Engineer: The target is lactoylglutathione lyase from Paenibacillus: MPNITVISINVADMTIAIDFYCNKLGFEISTQYDDSLVSLKHEPIPIVLCQVELSTQVQYPRESQVVIGLQVEDLVTSIKQYKQLGIEVLYDETRECPPGIYSAIADPFGNVIELLEYR

The starting antibody Fv is: VH: EVQLVESGGGVVQPGGSLRLSCAASGFTSSNAESHWVRQAPGKGLEWVSVIHHDGDYKYYADSVKGRFSISRDDSKNSLYLQMNSLRTEDTALYYCAKIWYPKLYNGKPKTEQITVWGQGTTVTVSS VL: QSVLTQPPSASGTPGQRVTISCSGSSSYPGRHIINWYQQLPGTAPKLLIYSKDKRASGVPDRFSGSKSGTSASLAISGLQSEDEADYYCAAINFPPPLVFGGGTKLTVL

Here is the predicted structure of the unmutated complex.
């Protein structure tokens, strides 16, 4: 049985990435190995930020990609807060899905994160 | 400064067990990655195990997985390696090593990496 | 059976420059944090270079590190007799494993 042991998010600038994922989204740094590799505290699967040369050009949702979903307690409030922080919000209004309602945000590098509030 | 002292090595028969300890002095317990690294006689360095400073992530080399168990006790500034089902190929000098990675400021390192090694404790597995 | 390849030995005379290579697959050392360790005879390893090119505290300027693609290098300029040691590269990623090269025995002639 395969086992997922880490989620790697490729980022084009570590300073901007830490601002987005830590200061704005609220993740905490676990280990700062250097400016090319930083791990975030997350259970059960650690998340790492890996610096690469270029941001992605993949189009959400029309092109095939992997998308991380984050649970939020109050989606409407989260959308408002993220917009105030200057985060790109892809759906200004909530959208229906089987487990509840969702929206999506993008990091500065084109990585998309779906936000999910369970009903 | 920071010092690491390993203990618990010895001579044991195949199938036996040993528990290694690594006592740290000269600092408070904190956010170091704590490693066991071994060196067979006349051979190079081989990584064995790590316990991450968050305390929840433990990783093992494939050659020891299922037989060795890493742990720590922050109140005693100690790192442990429980070694079970020992084999002759586990014969080596076992080092503990601790790595403190730099703090970042605006995504750039502001401090340097600090790495400390102990002097090792010898494990011999023979009939 | 390291996935990082170092020459098993290297040599030079005092004053010369010696370079020790560390090469691997595109998964090593091309995407990994590279450290270099010095192990003097009968002693524990000591950190020389971290994050490919940064010297640890107390390491002389004549030691330098670099990385290009899947290859990393340790250079020792102005070689001295006390530089006779074993040298290991290591690739660090998260999550582990940490990977050591096979080591290079440096002899100062």
């Amino acid at each position: 049985m395969p086992n997922i042991t880490v989620i790697s998010i490729n980022v084009a600038d570590m300073t901007i990435a830490i601002d987005f994922y830590c200061n704005k989204l609220g993740f905490e740094i676990s280990t700062q190995y250097d400016d090319s590799l930083v791990s975030l505290k997350h259970e059960p699967i650690p998340i790492v930020l890996c610096q690469v040369e270029l941001s992605t050009q993949v189009q959400y949702p029309r092109e095939s990609q992997v998308v991380i979903g984050l649970q939020v307690e109050d989606l409407v409030t989260s959308i408002k807060q993220y917009k105030q922080l200057g985060i790109e919000v892809l759906y200004d209004e909530t959208r229906e899905c089987p487990p509840g309602i969702y929206s999506a945000i993008a990091d500065p590098f084109g990585n998309v994160i779906e936000l999910l509030e369970y009903r | 400064e920071v010092q690491l002292v390993e203990s618990g090595g010895g001579v044991v028969q195949p199938g036996g067990s040993l528990r290694l300890s690594c006592a740290a002095s000269g600092f408070t317990s904190s956010n170091a990655e704590s490693h066991w690294v071994r060196q067979a006689p006349g051979k190079g360095l081989e990584w064995v195990s790590v316990i991450h400073h968050d305390g929840d992530y433990k990783y093992y080399a494939d050659s020891v997985k299922g037989r060795f168990s890493i742990s720590r006790d922050d109140s005693k500034n100690s790192l442990y390696l429980q070694m079970n089902s020992l084999r002759t190929e586990d014969t080596a000098l076992y080092y503990c090593a601790k790595i403190w990675y730099p703090k970042l400021y605006n995504g750039k390192p502001k401090t340097e990496q600090i790495t400390v090694w102990g002097q090792g404790t010898t494990v011999t597995v023979s009939s | 059976q390291s996935v990082l390849t170092q020459p098993p030995s290297a040599s030079g005379t005092p004053g010369q420059r010696v370079t020790i290579s560390c090469s691997g697959s595109s998964s090593y050392p091309g995407r990994h944090i590279i450290n270099w360790y010095q192990q003097l005879p009968g002693t524990a390893p000591k950190l020389l270079i971290y994050s490919k090119d940064k010297r640890a505290s107390g390491v002389p300027d004549r030691f330098s590190g670099s990385k290009s693609g899947t290859s990393a290098s340790l250079a020792i300029s102005g070689l001295q007799s006390e530089d006779e040691a074993d040298y290991y590269c290591a690739a660090i990623n998260f999550p582990p494993p940490l990977v050591f090269g096979g080591g290079t025995k440096l002899t100062v002639l």

Analyst: All structures and binding effects here are computed predictions, not measurements.

Engineer: Numbering each chain sequentially, with H: for heavy and L: for light, what's the likely effect of H:Y101M?

Analyst: Likely a loss in binding. In CDR-H3, H:Y101 rests against target T31 and Y33, and with methionine the complex cannot be modelled reliably. That patch may need a flat aromatic ring, so tyrosine stays.

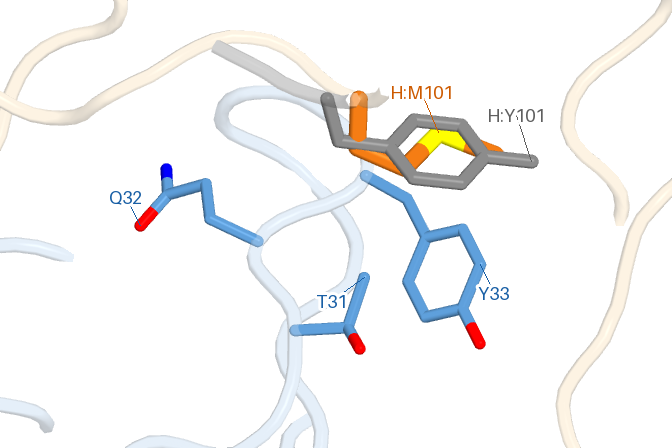
H:Y101M beside target T31, Q32 and Y33, with the old side chain gray, the new one orange and target residues blue. The close-ups each come from a single predicted structure, whose polar contacts are dashed; some don't hold up in repeat predictions, and the text doesn't count them.

Engineer: Is H:H52G affinity-enhancing, affinity-reducing or neutral?

Analyst: Strongly affinity-enhancing, by prediction. The CDR-H2 histidine hydrogen-bonds to target T31, while glycine makes no lasting contact. However, H:D56 gains a hydrogen bond to target S30, and H:Y57 trades its bond to the target H42 backbone for one to T31. Removing the side chain plausibly lets its neighbours settle against these hydroxyl-bearing strand residues. This mutant becomes the parent sequence.

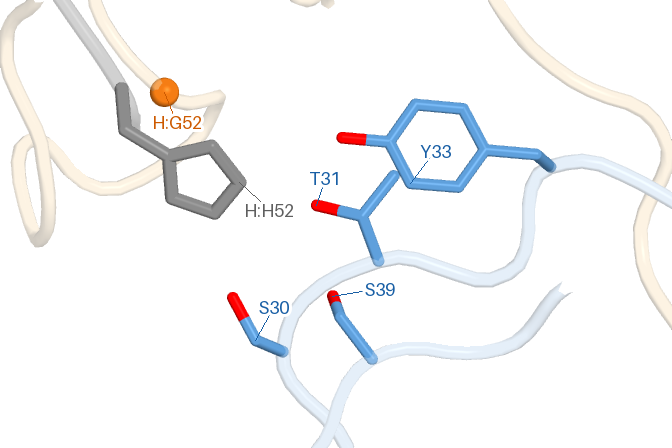
H:H52G with target S30, T31, Y33 and S39.

Engineer: If the parent sequence acquires H:L104Y/L:S51F, which way would binding move?

Analyst: Downward, most likely. Tyrosine at H:104 keeps leucine's contacts with target Q32 and D34 but loses D35. In CDR-L2, phenylalanine lies against target Y33 and D34 but cannot replace serine's hydrogen bond to D34. The H:N106 backbone also releases target T15. Either substitution could be responsible, and neither is kept.

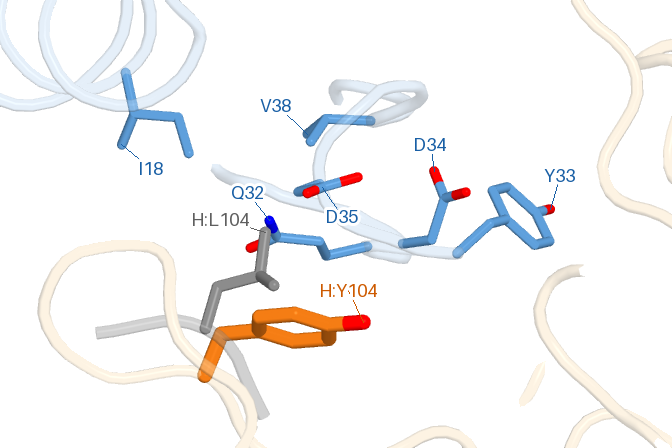
H:L104Y near target Q32, D34 and D35.

Engineer: Does H:K108R/L:I33T raise, lower or preserve binding?

Analyst: It is predicted to lower it. Arginine only grazes target T15, where lysine had no stable contact. In CDR-L1, threonine gains a hydrogen bond to target D34 but gives up isoleucine's packing against Y33 and L37, while L:S51 loses its own bond to D34. Sacrificing nonpolar contact just to swap donors may be the cost. Both are dropped.

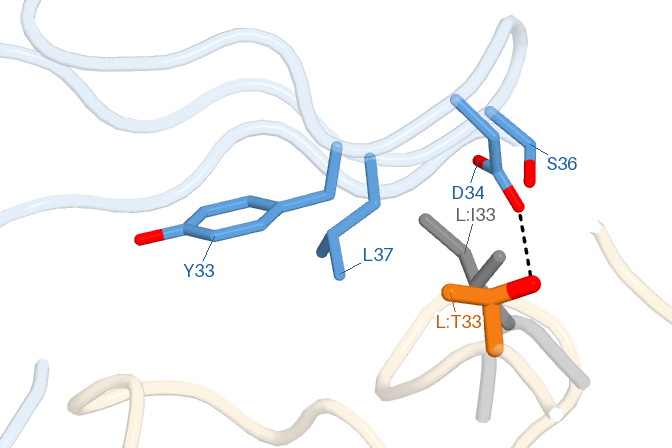
L:I33T with target Y33, D34, S36 and L37.

Engineer: How does H:P102Y/L:I33Y/L:P95L alter recognition of the target?

Analyst: Predicted recognition worsens sharply. In the parent sequence, H:P102 brushes target Q32 and Y33, L:I33 covers Y33, D34 and L37, and L:P95 meets V6. The mutant has no dependable placement and is discarded. Crowding or the loss of loop-stiffening prolines could explain it.

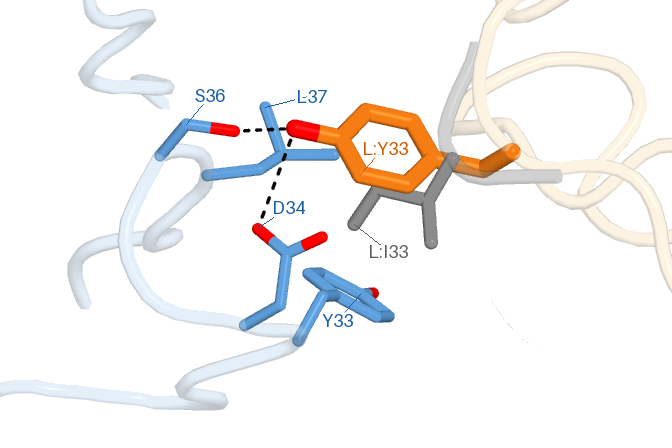
L:I33Y with target Y33, D34, S36 and L37.

Engineer: Does H:L104I/H:G107N enhance binding?

Analyst: No, computed binding is about the same. Isoleucine retains contact with target Q32 and D34, though not D35. Asparagine hydrogen-bonds to target T15, which glycine only skimmed, but the H:N106 backbone bond to T15 disappears. It looks like an even trade, and the parent sequence stands.

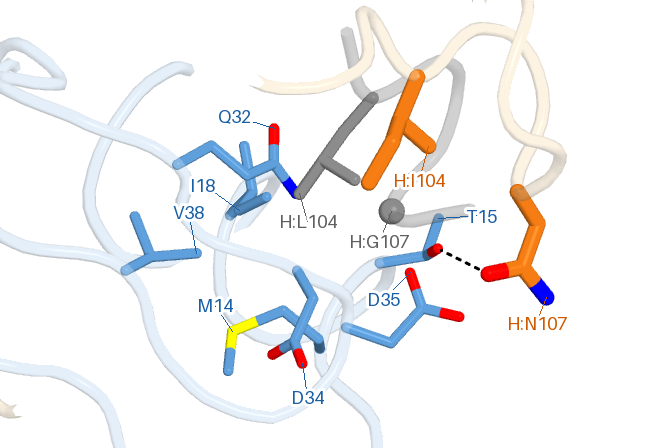
H:L104I/H:G107N near target T15, Q32, D34 and D35.

Engineer: What's the likely effect of H:E33Y?

Analyst: Likely a large loss. This CDR-H1 glutamate hydrogen-bonds to target Y33, and with tyrosine no credible bound arrangement emerges. A bulky ring probably cannot reproduce the carboxylate's bonding geometry. Glutamate stays.

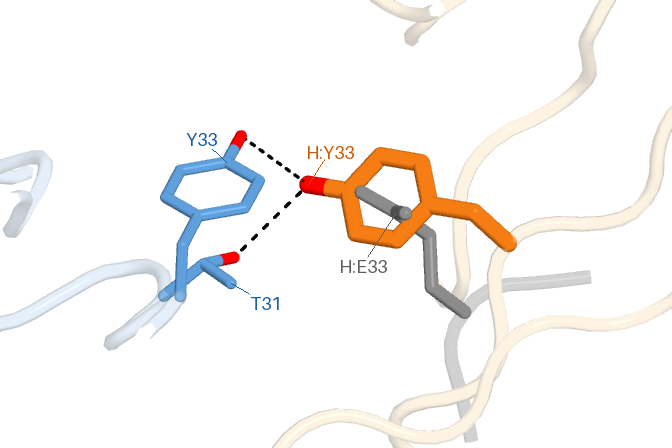
H:E33Y with target T31 and Y33.

Engineer: How would you classify H:N31D for affinity?

Analyst: Neutral, by prediction. Neither asparagine nor aspartate at this CDR-H1 position engages the target steadily, so the added charge has no evident partner. The parent sequence is unchanged.

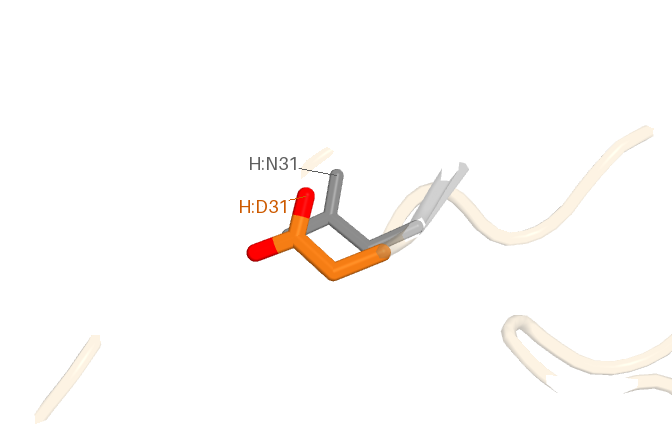
H:N31D, with no target residue close enough to draw.

Engineer: With H:K103N/H:K110S/L:L98W, which way would binding move?

Analyst: Upward, most likely. None of the old residues holds a target contact. Now H:N103 lightly touches target Q32, L:W98 in CDR-L3 brushes Y33, and H:S110 remains unengaged. Elsewhere, H:E33 gains packing against target Y33 and H:Y105 against I18. That may outweigh the contacts lost between H:L104 and target D34, H:N106 and T15, and L:I92 and Y33. No single substitution can be credited, and all three enter the parent sequence.

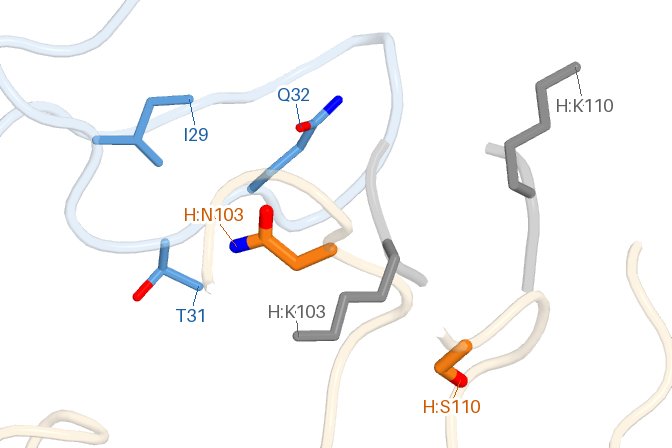
H:K103N/H:K110S with target I29, T31 and Q32.

Engineer: Does L:N93G raise, lower or preserve binding?

Analyst: It is expected to lower it. This CDR-L3 asparagine only skims target L37, and glycine is similarly marginal. But H:E33 loses its packing against target Y33, H:Y57 its hydrogen bond to Y33, and L:I33 its contact with L37, although L:I92 regains Y33. Asparagine may support the surrounding loops, and it stays.

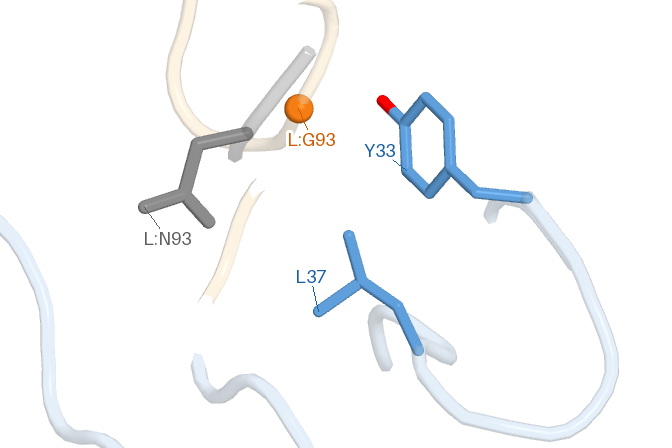
L:N93G with target Y33 and L37.

Engineer: How does H:E33D alter recognition?

Analyst: Modelled recognition worsens greatly. Glutamate both bonds to and presses against target Y33, whereas aspartate scarcely reaches T31 and Y33. H:Y57 also loses its bond to target T31, and H:Y105 its contact with I18. The charge is unchanged, so reach seems decisive, and glutamate is retained.

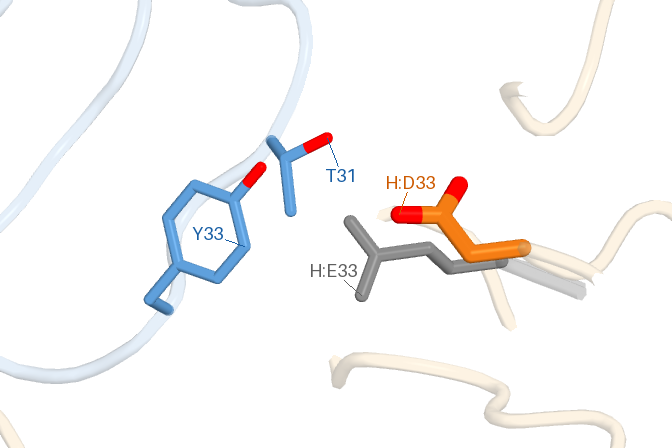
H:E33D with target T31 and Y33.

Engineer: Does H:D56W/L:R31T/L:S51Y enhance binding?

Analyst: No, it greatly reduces predicted binding. The original residues hydrogen-bond to target S30, N10 and D34, respectively. Large rings may fit poorly where small polar groups sat, and threonine lacks arginine's reach, but the mutant's placement is too uncertain to tell. None is kept.

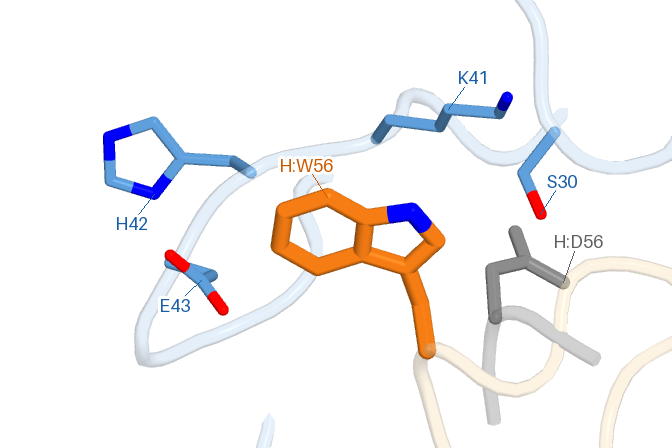
H:D56W with target S30, K41, H42 and E43.

Engineer: What's the likely effect of L:F94M?

Analyst: Likely a loss in binding. The CDR-L3 phenylalanine spans target Y33, S39, P46 and V48, while methionine keeps only Y33. A broad, rigid ring appears to cover this largely nonpolar patch better than a flexible chain. Phenylalanine stays.

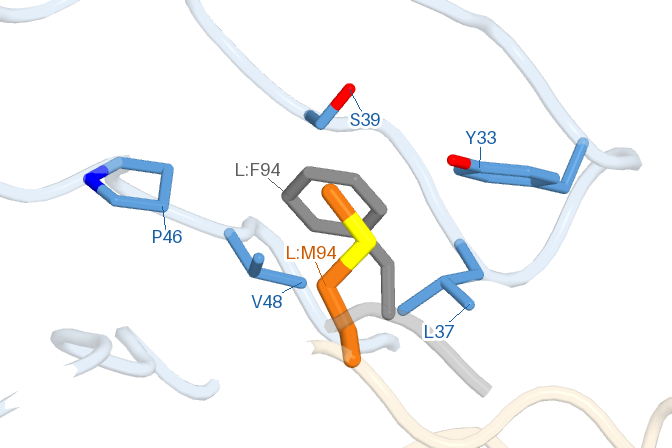
L:F94M near target Y33, S39, P46 and V48.

Engineer: Is L:S51H/L:F94L affinity-enhancing, affinity-reducing or neutral?

Analyst: Severely affinity-reducing, in the prediction. It removes both the hydroxyl bonded to target D34 and the ring spanning that nonpolar patch. With no trustworthy model of the new contacts, their effects cannot be separated. The parent sequence stands.

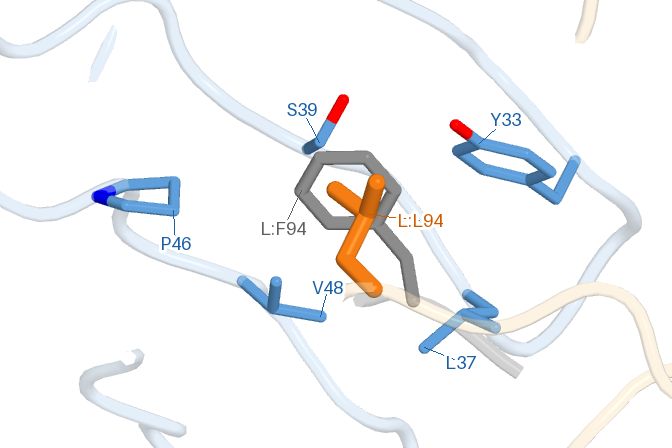
L:F94L near target Y33, S39, P46 and V48.

Engineer: If the parent sequence acquires H:E33Y/H:Y105R/L:S51A, where would binding go?

Analyst: Steeply downward, most likely. The replaced side chains supply H:E33's bond to target Y33, H:Y105's packing against I18, I29 and Q32, and L:S51's bond to D34. The mutant has no convincing binding mode and is dropped. H:E33Y alone is very damaging in an earlier parent sequence, so this says little about the other two.

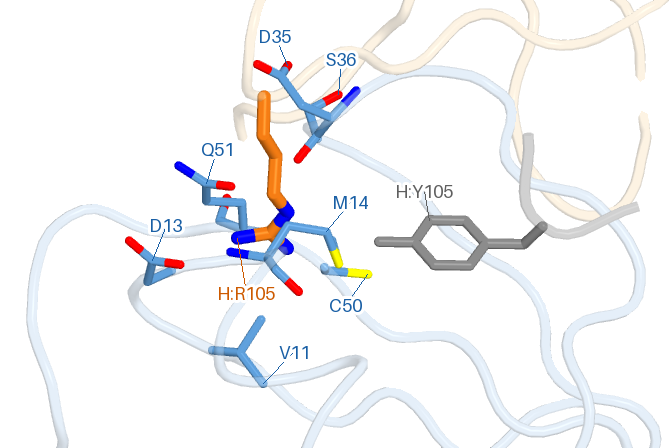
H:Y105R, with the mutant laid onto the parent sequence's pose, near target D13, M14, D35 and S36.

Engineer: Does H:N31D/H:P109E raise, lower or preserve binding?

Analyst: It is predicted to raise it. Neither position holds a target contact before or after, so contacts don't explain the gain. The neutral result for H:N31D alone hints at H:P109E in CDR-H3, but that comes from a different parent sequence. Both are carried forward.

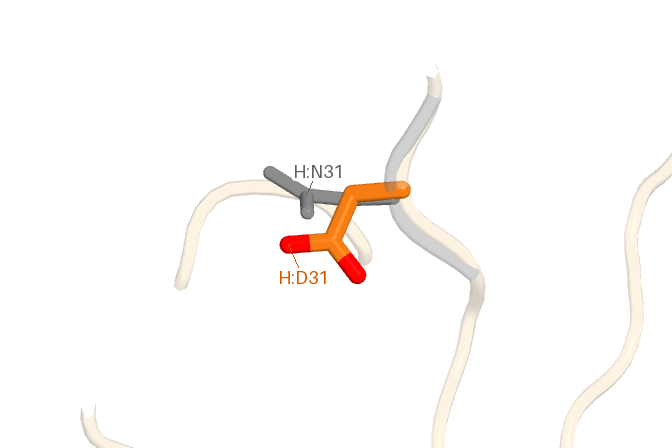
H:N31D, with no target residue near enough to show.

Engineer: Which design is best overall?

Analyst: The one carrying H:N31D/H:H52G/H:K103N/H:P109E/H:K110S/L:L98W. It is predicted to bind far better than the start, with moderate confidence in its interface: VH: EVQLVESGGGVVQPGGSLRLSCAASGFTSSDAESHWVRQAPGKGLEWVSVIGHDGDYKYYADSVKGRFSISRDDSKNSLYLQMNSLRTEDTALYYCAKIWYPNLYNGKESTEQITVWGQGTTVTVSS VL: QSVLTQPPSASGTPGQRVTISCSGSSSYPGRHIINWYQQLPGTAPKLLIYSKDKRASGVPDRFSGSKSGTSASLAISGLQSEDEADYYCAAINFPPPWVFGGGTKLTVL

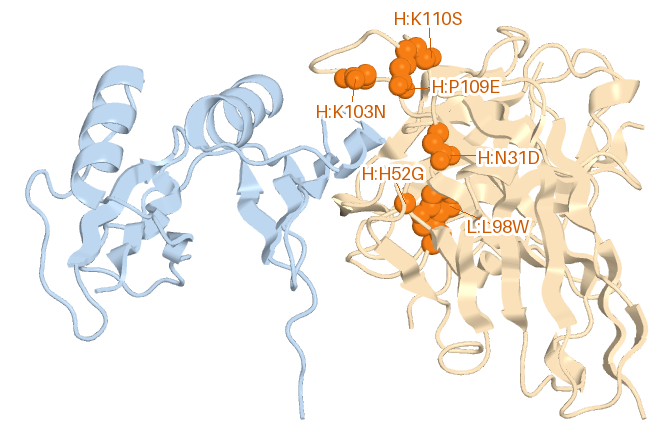
The whole final complex, with the target pale blue, the binder pale orange and side chains that differ from the start as orange spheres.

Engineer: What does this target want from a binder?

Analyst: The predictions favor hydrogen bonds along target strand S30 to D34, with packing around Y33. That means glutamate's reach at H:33, aromatic rings at H:101 and L:94, and glycine at H:52, which seems to let H:D56 and H:Y57 bond to target S30 and T31. In the final model, H:N103 also bonds to target Q32, H:Y105 meets I18 and N23, and H:D54 forms a salt bridge with K41.

A small hydroxyl at L:51 and a nonpolar side chain at L:33 also look preferable, though that evidence comes only from combined substitutions. The predictions argue against shortening or enlarging H:E33, swapping the H:101 or L:94 ring for methionine, and putting glycine at L:93.